Designing a minibinder against galactoside O-acetyltransferase

The target is galactoside O-acetyltransferase from Gammaproteobacteria.

Target sequence: MKKIILFYGHLVRLITIFLPDTPLTMRFRGYLYSFMMKGCGSNFQVSSTSVIRGLQNIIVGDNVYLGPNSYLLSVCEIELSDEVLIAMNTVIVDGNHGEHNGSYRFAKGKRQKVIIGSGTWVAANCVISAGAEIGNGCVIGACCHVNSKIVDKAIVFSNNRSKVAKNEG

Starting binder sequence: DDDDDEEEQTVSSANPEEVLEFINNNFGVDFDADPDLAQQVLQALQQIFPDNGGEEEQRFRIRRRGGLFIIQYLN

Backbone model:
């Protein structure tokens, strides 16, 4: 079953990749994905360049948007509540690799569901990883890594940007 | 032992720019060096304040968690 669902997701992407992103085409793509999803509300909009793996583990509410190059990989459960906005290049994964005899390739690590509450905006280039429980109405700023609980109505940002050293040439 | 990626302070202000300045001064975030970050945070804060420029102070808890800063609205 999982292999069939993986193939189905690949097929949906393949046959719709040529449709440019408009609300109608994105909703059509989301509709096709919904047949194999654990749950899907209305108006699920998925960019042509998004990748969704583990459809059988994914629940989305109404009016969820997956932006360009977003990547979802679920081995446990990912739940995106109503009106969640996932911006471009954001990755959501609910599993990790562990270590076995100095190797990570086949070792299984932490698997913990990911929940993103209603109305939350996850901005570009974020990583939402196993154990994230993001509340309702949050803003997750660009380039954030979230793997823990974020209370409702929080604004989260990262100060990981490099500072320019003075160059007194 | 470590819990310590968290620093926590509260601030009350009627002005979202003052909240941004508080974060700059008390958490060492140089918003002048990153105006895109400043604008993003400011825009998010502005959604919490009344549009009419009311004088009611809004109360926030600001925490550092590893590389993240978390602004929690308390009212």
């Amino acid at each position: 079953m999982k292999k069939i669902i993986l193939f189905y997701g690949h097929l949906v992407r393949l046959i719709t990749i040529f449709l440019p992103d408009t609300p109608l085409t994105m909703r059509f793509r989301g509709y096709l994905y919904s047949f194999m999803m654990k749950g899907c509300g209305s108006n699920f909009q998925v960019s042509s360049t998004s990748v969704i793996r583990g459809l059988q583990n994914i629940i989305v509410g109404d009016n969820v948007y997956l932006g360009p190059n977003s990547y979802l990989l679920s081995v446990c459960e990912i739940e995106l509540s109503d009106e969640v906005l996932i911006a471009m290049n954001t990755v959501i994964v609910d599993g990790n690799h562990g270590e076995h005899n100095g190797s990570y390739r086949f070792a299984k690590g932490k698997r913990q569901k990911v929940i993103i509450g209603s109305g939350t905006w996850v901005a570009a280039n974020c990583v939402i990883s196993a154990g994230a429980e993001i509340g309702n109405g949050c803003v997750i700023g660009a380039c954030c890594h979230v793997n823990s609980k974020i209370v409702d109505k929080a604004i989260v940002f990262s100060n990981n940007r490099s500072k320019v050293a003075k160059n007194e040439g | 032992d470590d819990d310590d990626d968290e620093e926590e302070q509260t601030v009350s202000s009627a002005n979202p720019e003052e909240v941004l300045e508080f974060i700059n001064n008390n958490f060492g975030v140089d918003f002048d060096a990153d105006p895109d970050l400043a604008q993003q945070v400011l825009q998010a804060l502005q959604q919490i304040f009344p549009d009419n420029g009311g004088e009611e102070e809004q109360r926030f808890r600001i925490r550092r968690r590893g590389g993240l800063f978390i602004i929690q609205y308390l009212n």

All structures and changes in binding described here are computed predictions, not measurements.

Trial 1. What happens when the binder's leucine 37 changes to phenylalanine and glutamine 40 to alanine? Result: The variant scores far below the starting binder, which remains the working design. Both positions lie in the binder's second helix. Phe37 keeps leucine's contact with the target's Phe157 and also reaches Arg161, while Ala40 loses glutamine's packing against target Gly141. The shortened side chain may leave a gap, or the rigid ring may fit poorly.

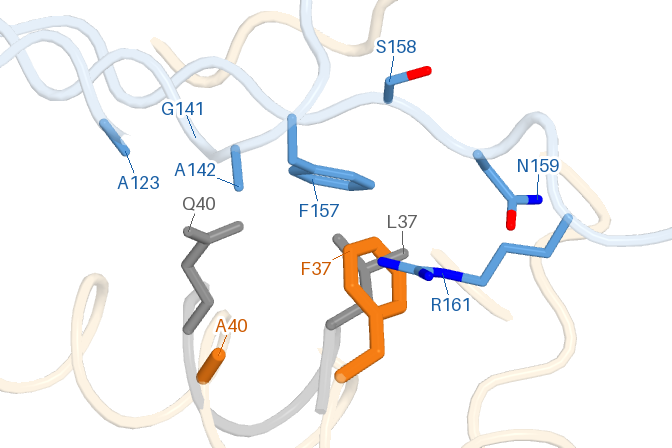
Leucine 37 to phenylalanine and glutamine 40 to alanine near target Gly141, Phe157 and Arg161, with old side chains gray, new ones orange and target residues blue. Each close-up shows one of several predicted models, with close polar atoms joined by dashes; the text counts only contacts that most of the models share.

Trial 2. How does the binder respond to changing phenylalanine 69 to isoleucine and isoleucine 70 to threonine in its third strand? Result: Predicted affinity is much lower. Ile69 still pairs its backbone with target Phe157 and packs against it, but no longer reaches Asn159. Thr70 keeps target Val156 and loses Ile150. Hydrogen bonds from binder Arg65 to target Ser148 and from binder Gly67 to target Ser158 also disappear, suggesting that smaller side chains seat this strand less well.

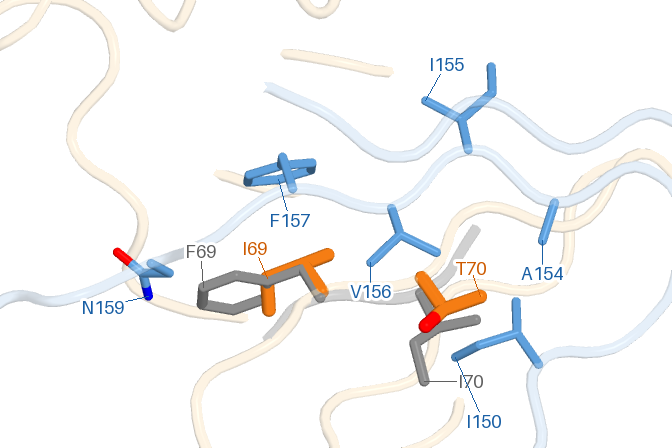
Phenylalanine 69 to isoleucine and isoleucine 70 to threonine, with target Ile150, Val156, Phe157 and Asn159.

Trial 3. What follows from changing isoleucine 23 to leucine in the binder's first helix and valine 41 to isoleucine in its second? Result: The pair is computed to be unfavorable. Leu23 rests against target Phe157, which isoleucine only grazed, and Ile41 meets the same ring as valine did. The binder's Phe31, however, loses its contact there. These side chains may be competing for limited room around the ring.

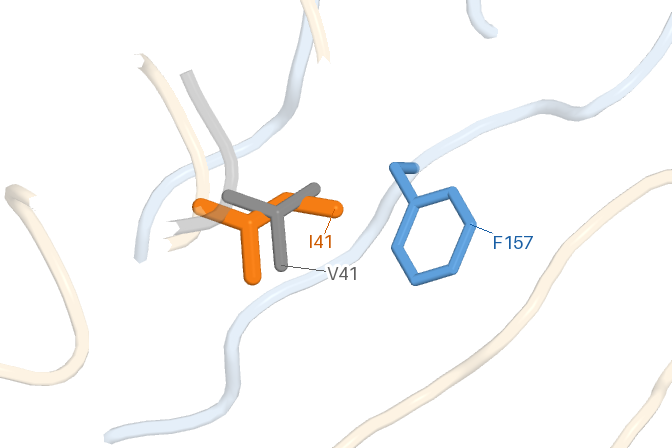
Valine 41 to isoleucine beside target Phe157.

Trial 4. What is the effect of changing the binder's leucine 37 to methionine and glycine 67 to arginine? Result: The substitutions are predicted to improve binding, and both enter the working design. Met37 packs against target Phe157 as leucine did. In the loop before the binder's third strand, Gly67 hydrogen-bonded through its backbone to target Ser158, whereas Arg67 pairs backbone to backbone with Asn159. This may extend the pairing between the two proteins' strands, though the trial does not separate the substitutions.

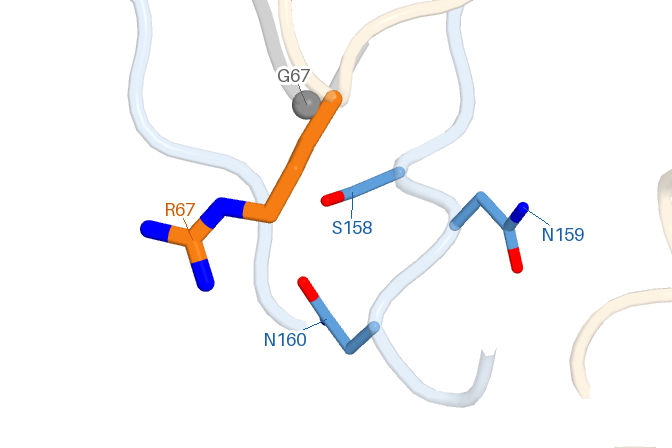
Glycine 67 to arginine, with target Ser158, Asn159 and Asn160.

Trial 5. How does the binder fare on changing arginine 67 to glutamine and isoleucine 70 to tryptophan? Result: It scores far below the working design. Gln67 retains the backbone bond to target Asn159, and Trp70 still meets Ile150 and Val156. Binder Gln40 gains contact with target Trp121, but binder Arg65 loses its bonds to target Ser148 and Lys149, and binder Ile23 leaves target Phe157. The bulky indole may displace its neighbors.

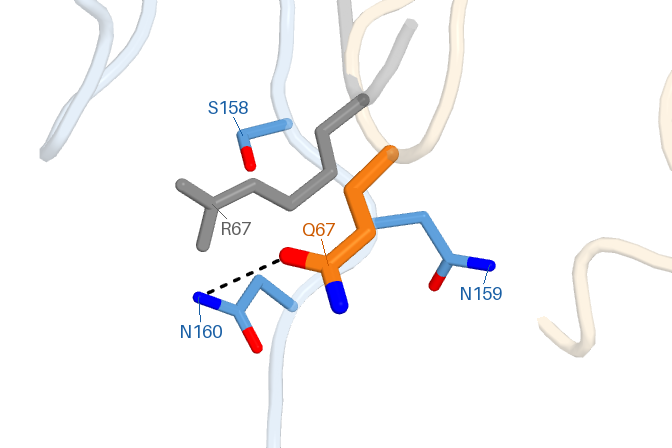
Arginine 67 to glutamine, with target Ser158, Asn159 and Asn160.

Trial 6. What comes of changing the binder's aspartate 3 to serine and arginine 65 to proline? Result: A large drop in affinity is predicted. Position 3 has no lasting target contact either way. Pro65, in the second strand, gives up arginine's hydrogen bonds to target Ser148 and the Lys149 backbone. Binder Arg67 also loses target Asn159, and binder Ile23 loses target Phe157. Proline cannot donate a hydrogen bond and may distort the strand and adjoining loop.

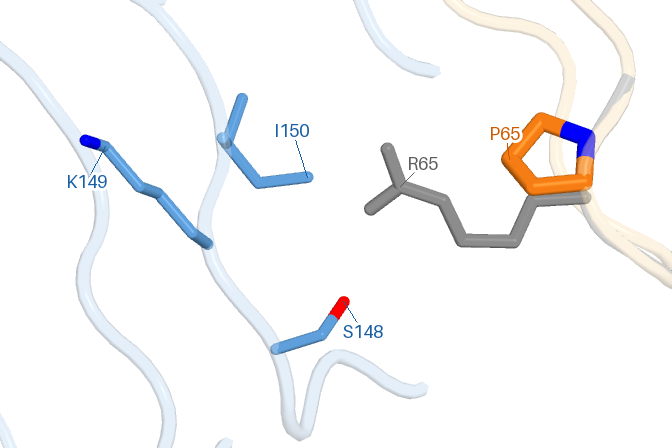
Arginine 65 to proline, with target Ser148, Lys149 and Ile150.

Trial 7. What if the binder's valine 41 changes to phenylalanine and arginine 67 to histidine? Result: This is computed to be strongly unfavorable. Phe41 keeps target Phe157 and adds Ile155, which binder Ile48 now touches too. His67 keeps the backbone bond to target Asn159 and adds one to Ser158. Meanwhile, binder Ile23 loses target Phe157, and binder Gln40 loses a hydrogen bond to the target's Ala142 backbone. The new contacts do not explain the decline, but a ring at 41 could shift the helix.

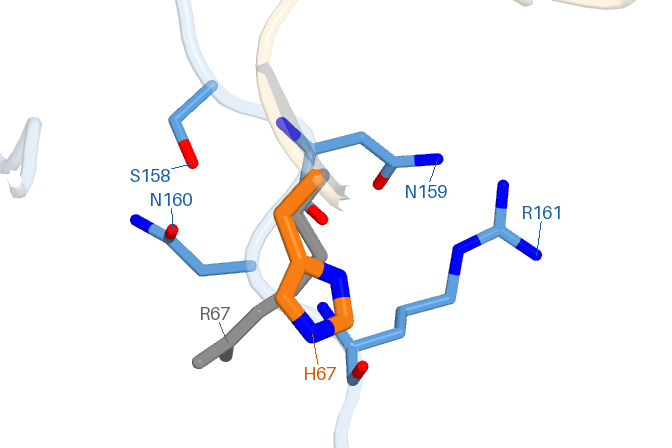
Arginine 67 to histidine, with target Ser158, Asn159, Asn160 and Arg161.

Trial 8. What results from changing the binder's phenylalanine 31 to methionine and phenylalanine 69 to threonine? Result: Predicted affinity is lower. Met31, in a loop, still touches target Phe157. Thr69 keeps its backbone pairing and packing with that residue, but replaces packing against target Asn159 with a hydrogen bond. Binder Ile23 again loses target Phe157. The new polar bond probably cannot make up for the missing aromatic surface.

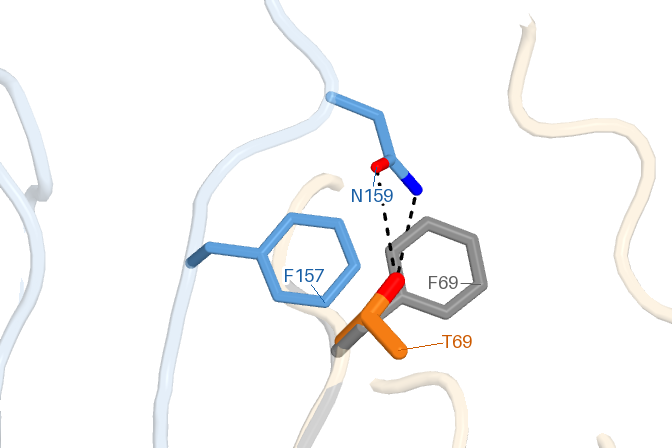
Phenylalanine 69 to threonine, with target Phe157 and Asn159.

Trial 9. How does changing the binder's alanine 44 to glutamate and leucine 68 to glutamine affect the interface? Result: The pair is predicted to impair binding severely. Glu44, in the second helix, adds target Trp121 to alanine's contacts with Val139 and Ile155, placing a charge among nonpolar groups. Gln68, in the third strand, keeps target Ser158 and bonds to the His145 backbone, but loses Cys144 and Val156. Binder Ile23 also leaves target Phe157. Either substitution could be costly, since polar groups must shed water to sit on these nonpolar surfaces.

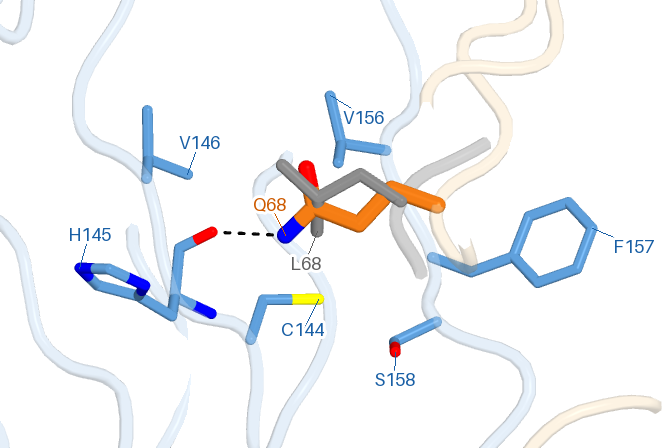
Leucine 68 to glutamine, with target Cys144, His145, Val156 and Ser158.

Trial 10. What happens on changing the binder's serine 13 to alanine and glutamine 40 to phenylalanine? Result: The variant scores above the working design and replaces it, carrying both substitutions forward. Position 13, in the first strand, makes no stable target contact before or after. Phe40 exchanges glutamine's hydrogen bond to the target's Ala142 backbone for packing against Trp121, Val139 and Gly141. Covering this nonpolar patch is the likely benefit, even though binder Leu68 loses target Val156.

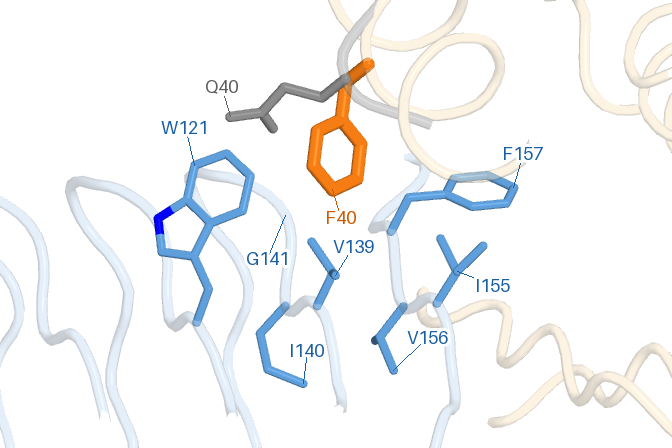
Glutamine 40 to phenylalanine, with target Trp121, Val139 and Gly141.

Trial 11. What is the effect of changing the binder's methionine 37 to leucine and glutamate 55 to glutamine? Result: Predicted affinity is about the same, so the working design stays. Leucine and methionine both pack against target Phe157, and loop position 55 holds no target contact with either side chain. This suggests that the gain in trial 4 owes more to Arg67 than to Met37.

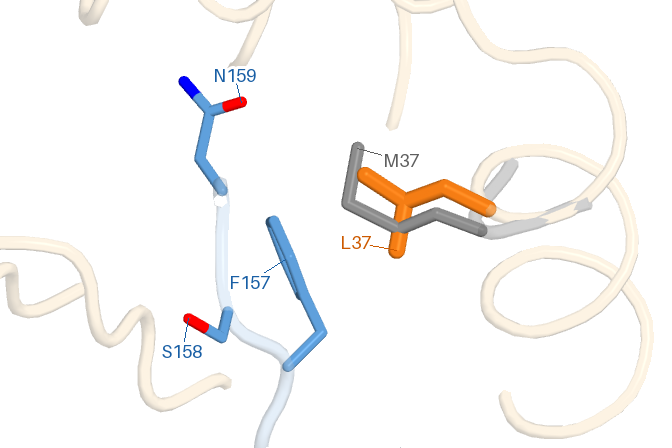
Methionine 37 to leucine, with target Phe157, Ser158 and Asn159.

Trial 12. How does the binder respond to changing phenylalanine 40 to serine and leucine 45 to isoleucine in its second helix? Result: The substitutions are predicted to impair binding. Ser40 loses contact with target Trp121, Val139 and Gly141. Ile45 meets target Ile155 as leucine did, and binder Leu68 regains target Val156. As with alanine in trial 1, a short side chain at 40 seems unable to reach the target, although isoleucine's poorer fit to a helix may contribute.

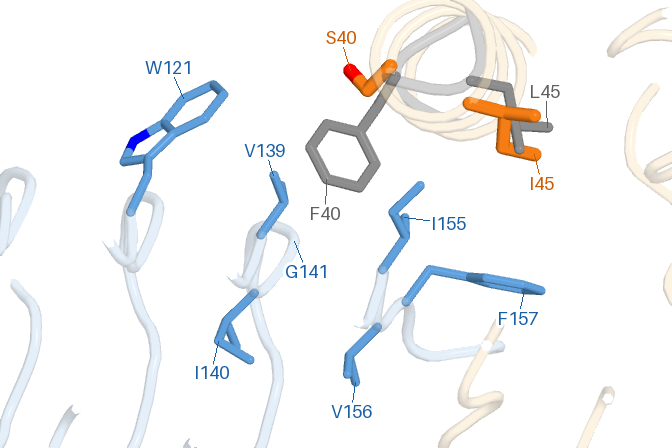
Phenylalanine 40 to serine and leucine 45 to isoleucine, with target Trp121, Val139, Gly141 and Ile155.

Trial 13. What follows from changing phenylalanine 31 to leucine and alanine 33 to methionine in a binder loop? Result: The variant scores below the working design. Leu31 still packs against target Phe157, Met33 keeps alanine's backbone hydrogen bond to target Arg161, and binder Leu68 regains target Val156. The contacts do not explain the drop. Taken with trial 8, it hints that position 31 prefers an aromatic ring.

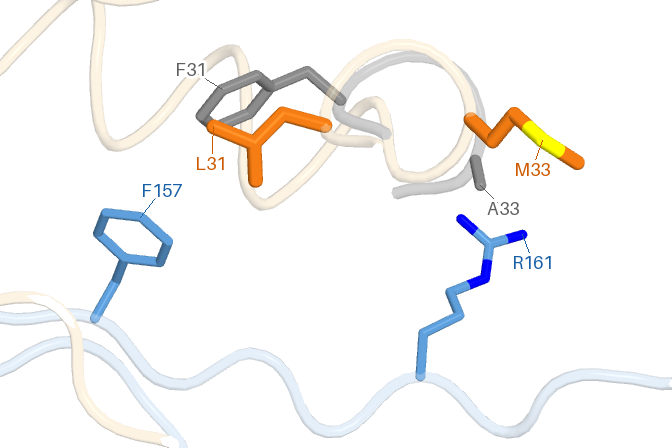
Phenylalanine 31 to leucine and alanine 33 to methionine, with target Phe157 and Arg161.

Trial 14. What if the binder's glutamate 21 changes to glutamine and glycine 54 to aspartate? Result: The variant scores level with the working design and is not adopted. Neither position 21, in the first helix, nor position 54, in a loop, makes a lasting target contact before or after. Moving a negative charge between these sites appears to matter little.

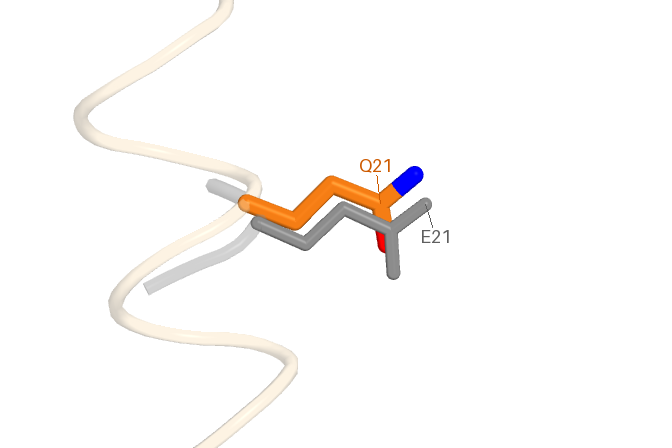
Glutamate 21 to glutamine, with no target residue close enough to be drawn.

Trial 15. What comes of changing the binder's glutamate 21 to glutamine and glutamine 72 to valine? Result: The pair is computed to be roughly neutral and is not kept. Gln21 remains out of contact. Val72, in the third strand, packs against target Val151 as glutamine did, while binder Ala33 loses its bond to target Arg161. The contact at 72 seems to accept either a polar or a nonpolar side chain.

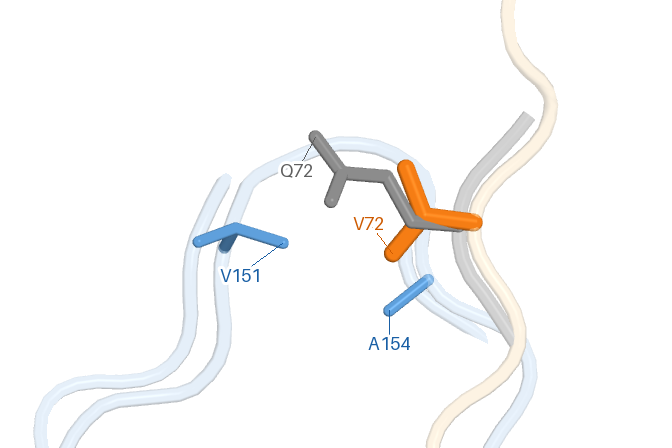
Glutamine 72 to valine, with target Val151 and Ala154.

Trial 16. How does the binder fare on changing arginine 65 to methionine and isoleucine 70 to asparagine? Result: Predicted affinity is far lower. Met65 cannot make arginine's hydrogen bonds to target Ser148 and Lys149, and only brushes Ser148 and Ile150. Asn70 skims target Ile150, Val156 and their neighbors instead of packing as isoleucine did. Binder Leu68 regains target Val156, but the chemistry looks mismatched: a nonpolar group faces polar partners, and an amide faces a nonpolar patch.

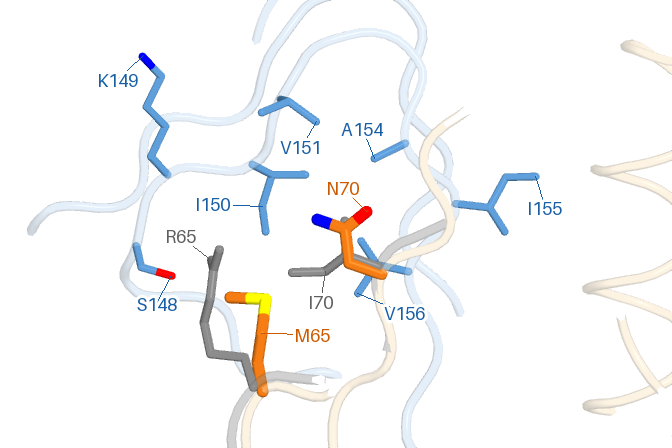
Arginine 65 to methionine and isoleucine 70 to asparagine, with target Ser148, Lys149, Ile150 and Val156.

Trial 17. What results from changing the binder's aspartate 2 to serine and phenylalanine 69 to tyrosine? Result: Predicted binding is essentially unchanged, and the working design stands. Position 2 stays out of contact. Tyr69 preserves the backbone pairing with target Phe157 and the packing against Phe157 and Asn159, while binder Leu68 regains target Val156. Compared with isoleucine and threonine, tyrosine probably fits because it keeps the ring.

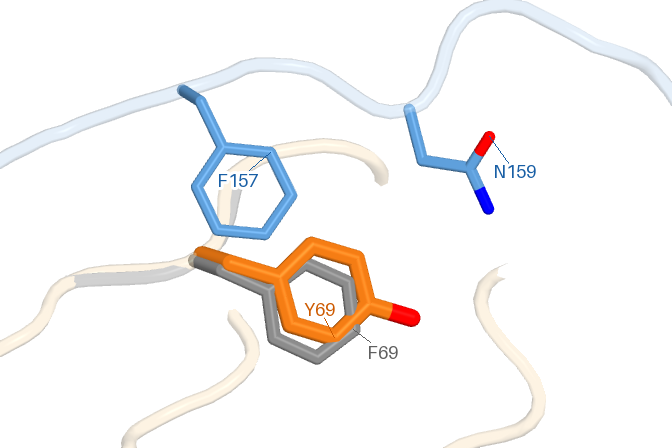
Phenylalanine 69 to tyrosine, with target Phe157 and Asn159.

The best design overall comes from trial 10. It scores above the start and has a confidently predicted interface. It carries serine 13 to alanine, leucine 37 to methionine, glutamine 40 to phenylalanine and glycine 67 to arginine.

Final binder sequence: DDDDDEEEQTVSAANPEEVLEFINNNFGVDFDADPDMAQFVLQALQQIFPDNGGEEEQRFRIRRRGRLFIIQYLN

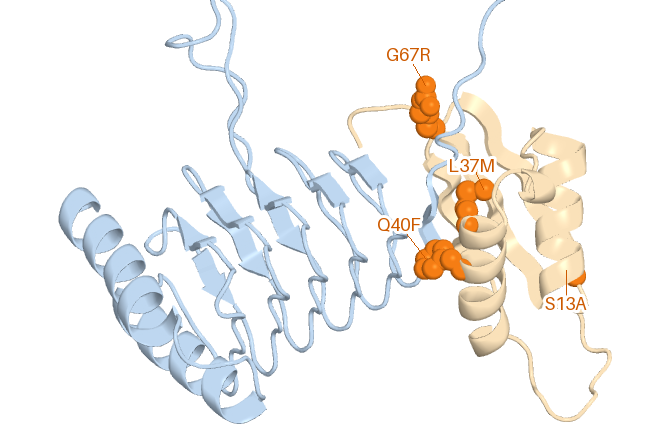
The final complex, with the target pale blue, the binder pale orange and side chains that differ from the start as orange spheres.

The predictions favor a binder whose third strand pairs with the target's backbone at Ile155 and Phe157, through binder Ile71 and Phe69, with Arg67 continuing the pairing to target Asn159 and also bonding to the Asn160 backbone. Along that strand they favor leucine at 68 against target Cys144, phenylalanine or tyrosine at 69, and isoleucine at 70 against target Ile150 and Val156. Beside it, binder Arg65 supplies hydrogen bonds to target Ser148 and Lys149.

They also favor a nonpolar enclosure for target Phe157, built from binder Ile23, Phe31, Val41 and methionine or leucine at 37. Binder Phe40 covers target Trp121, Val139 and Gly141, while binder Ala44 and Leu45 meet target Ile155.

Because substitutions are tested in pairs, the cautions are inferences. In the binder, the predictions argue against short side chains at 40, larger ones at 41, a charge at 44, polar residues at 68 or 70, tryptophan at 70, and giving up Arg65 or the rings at 31 and 69.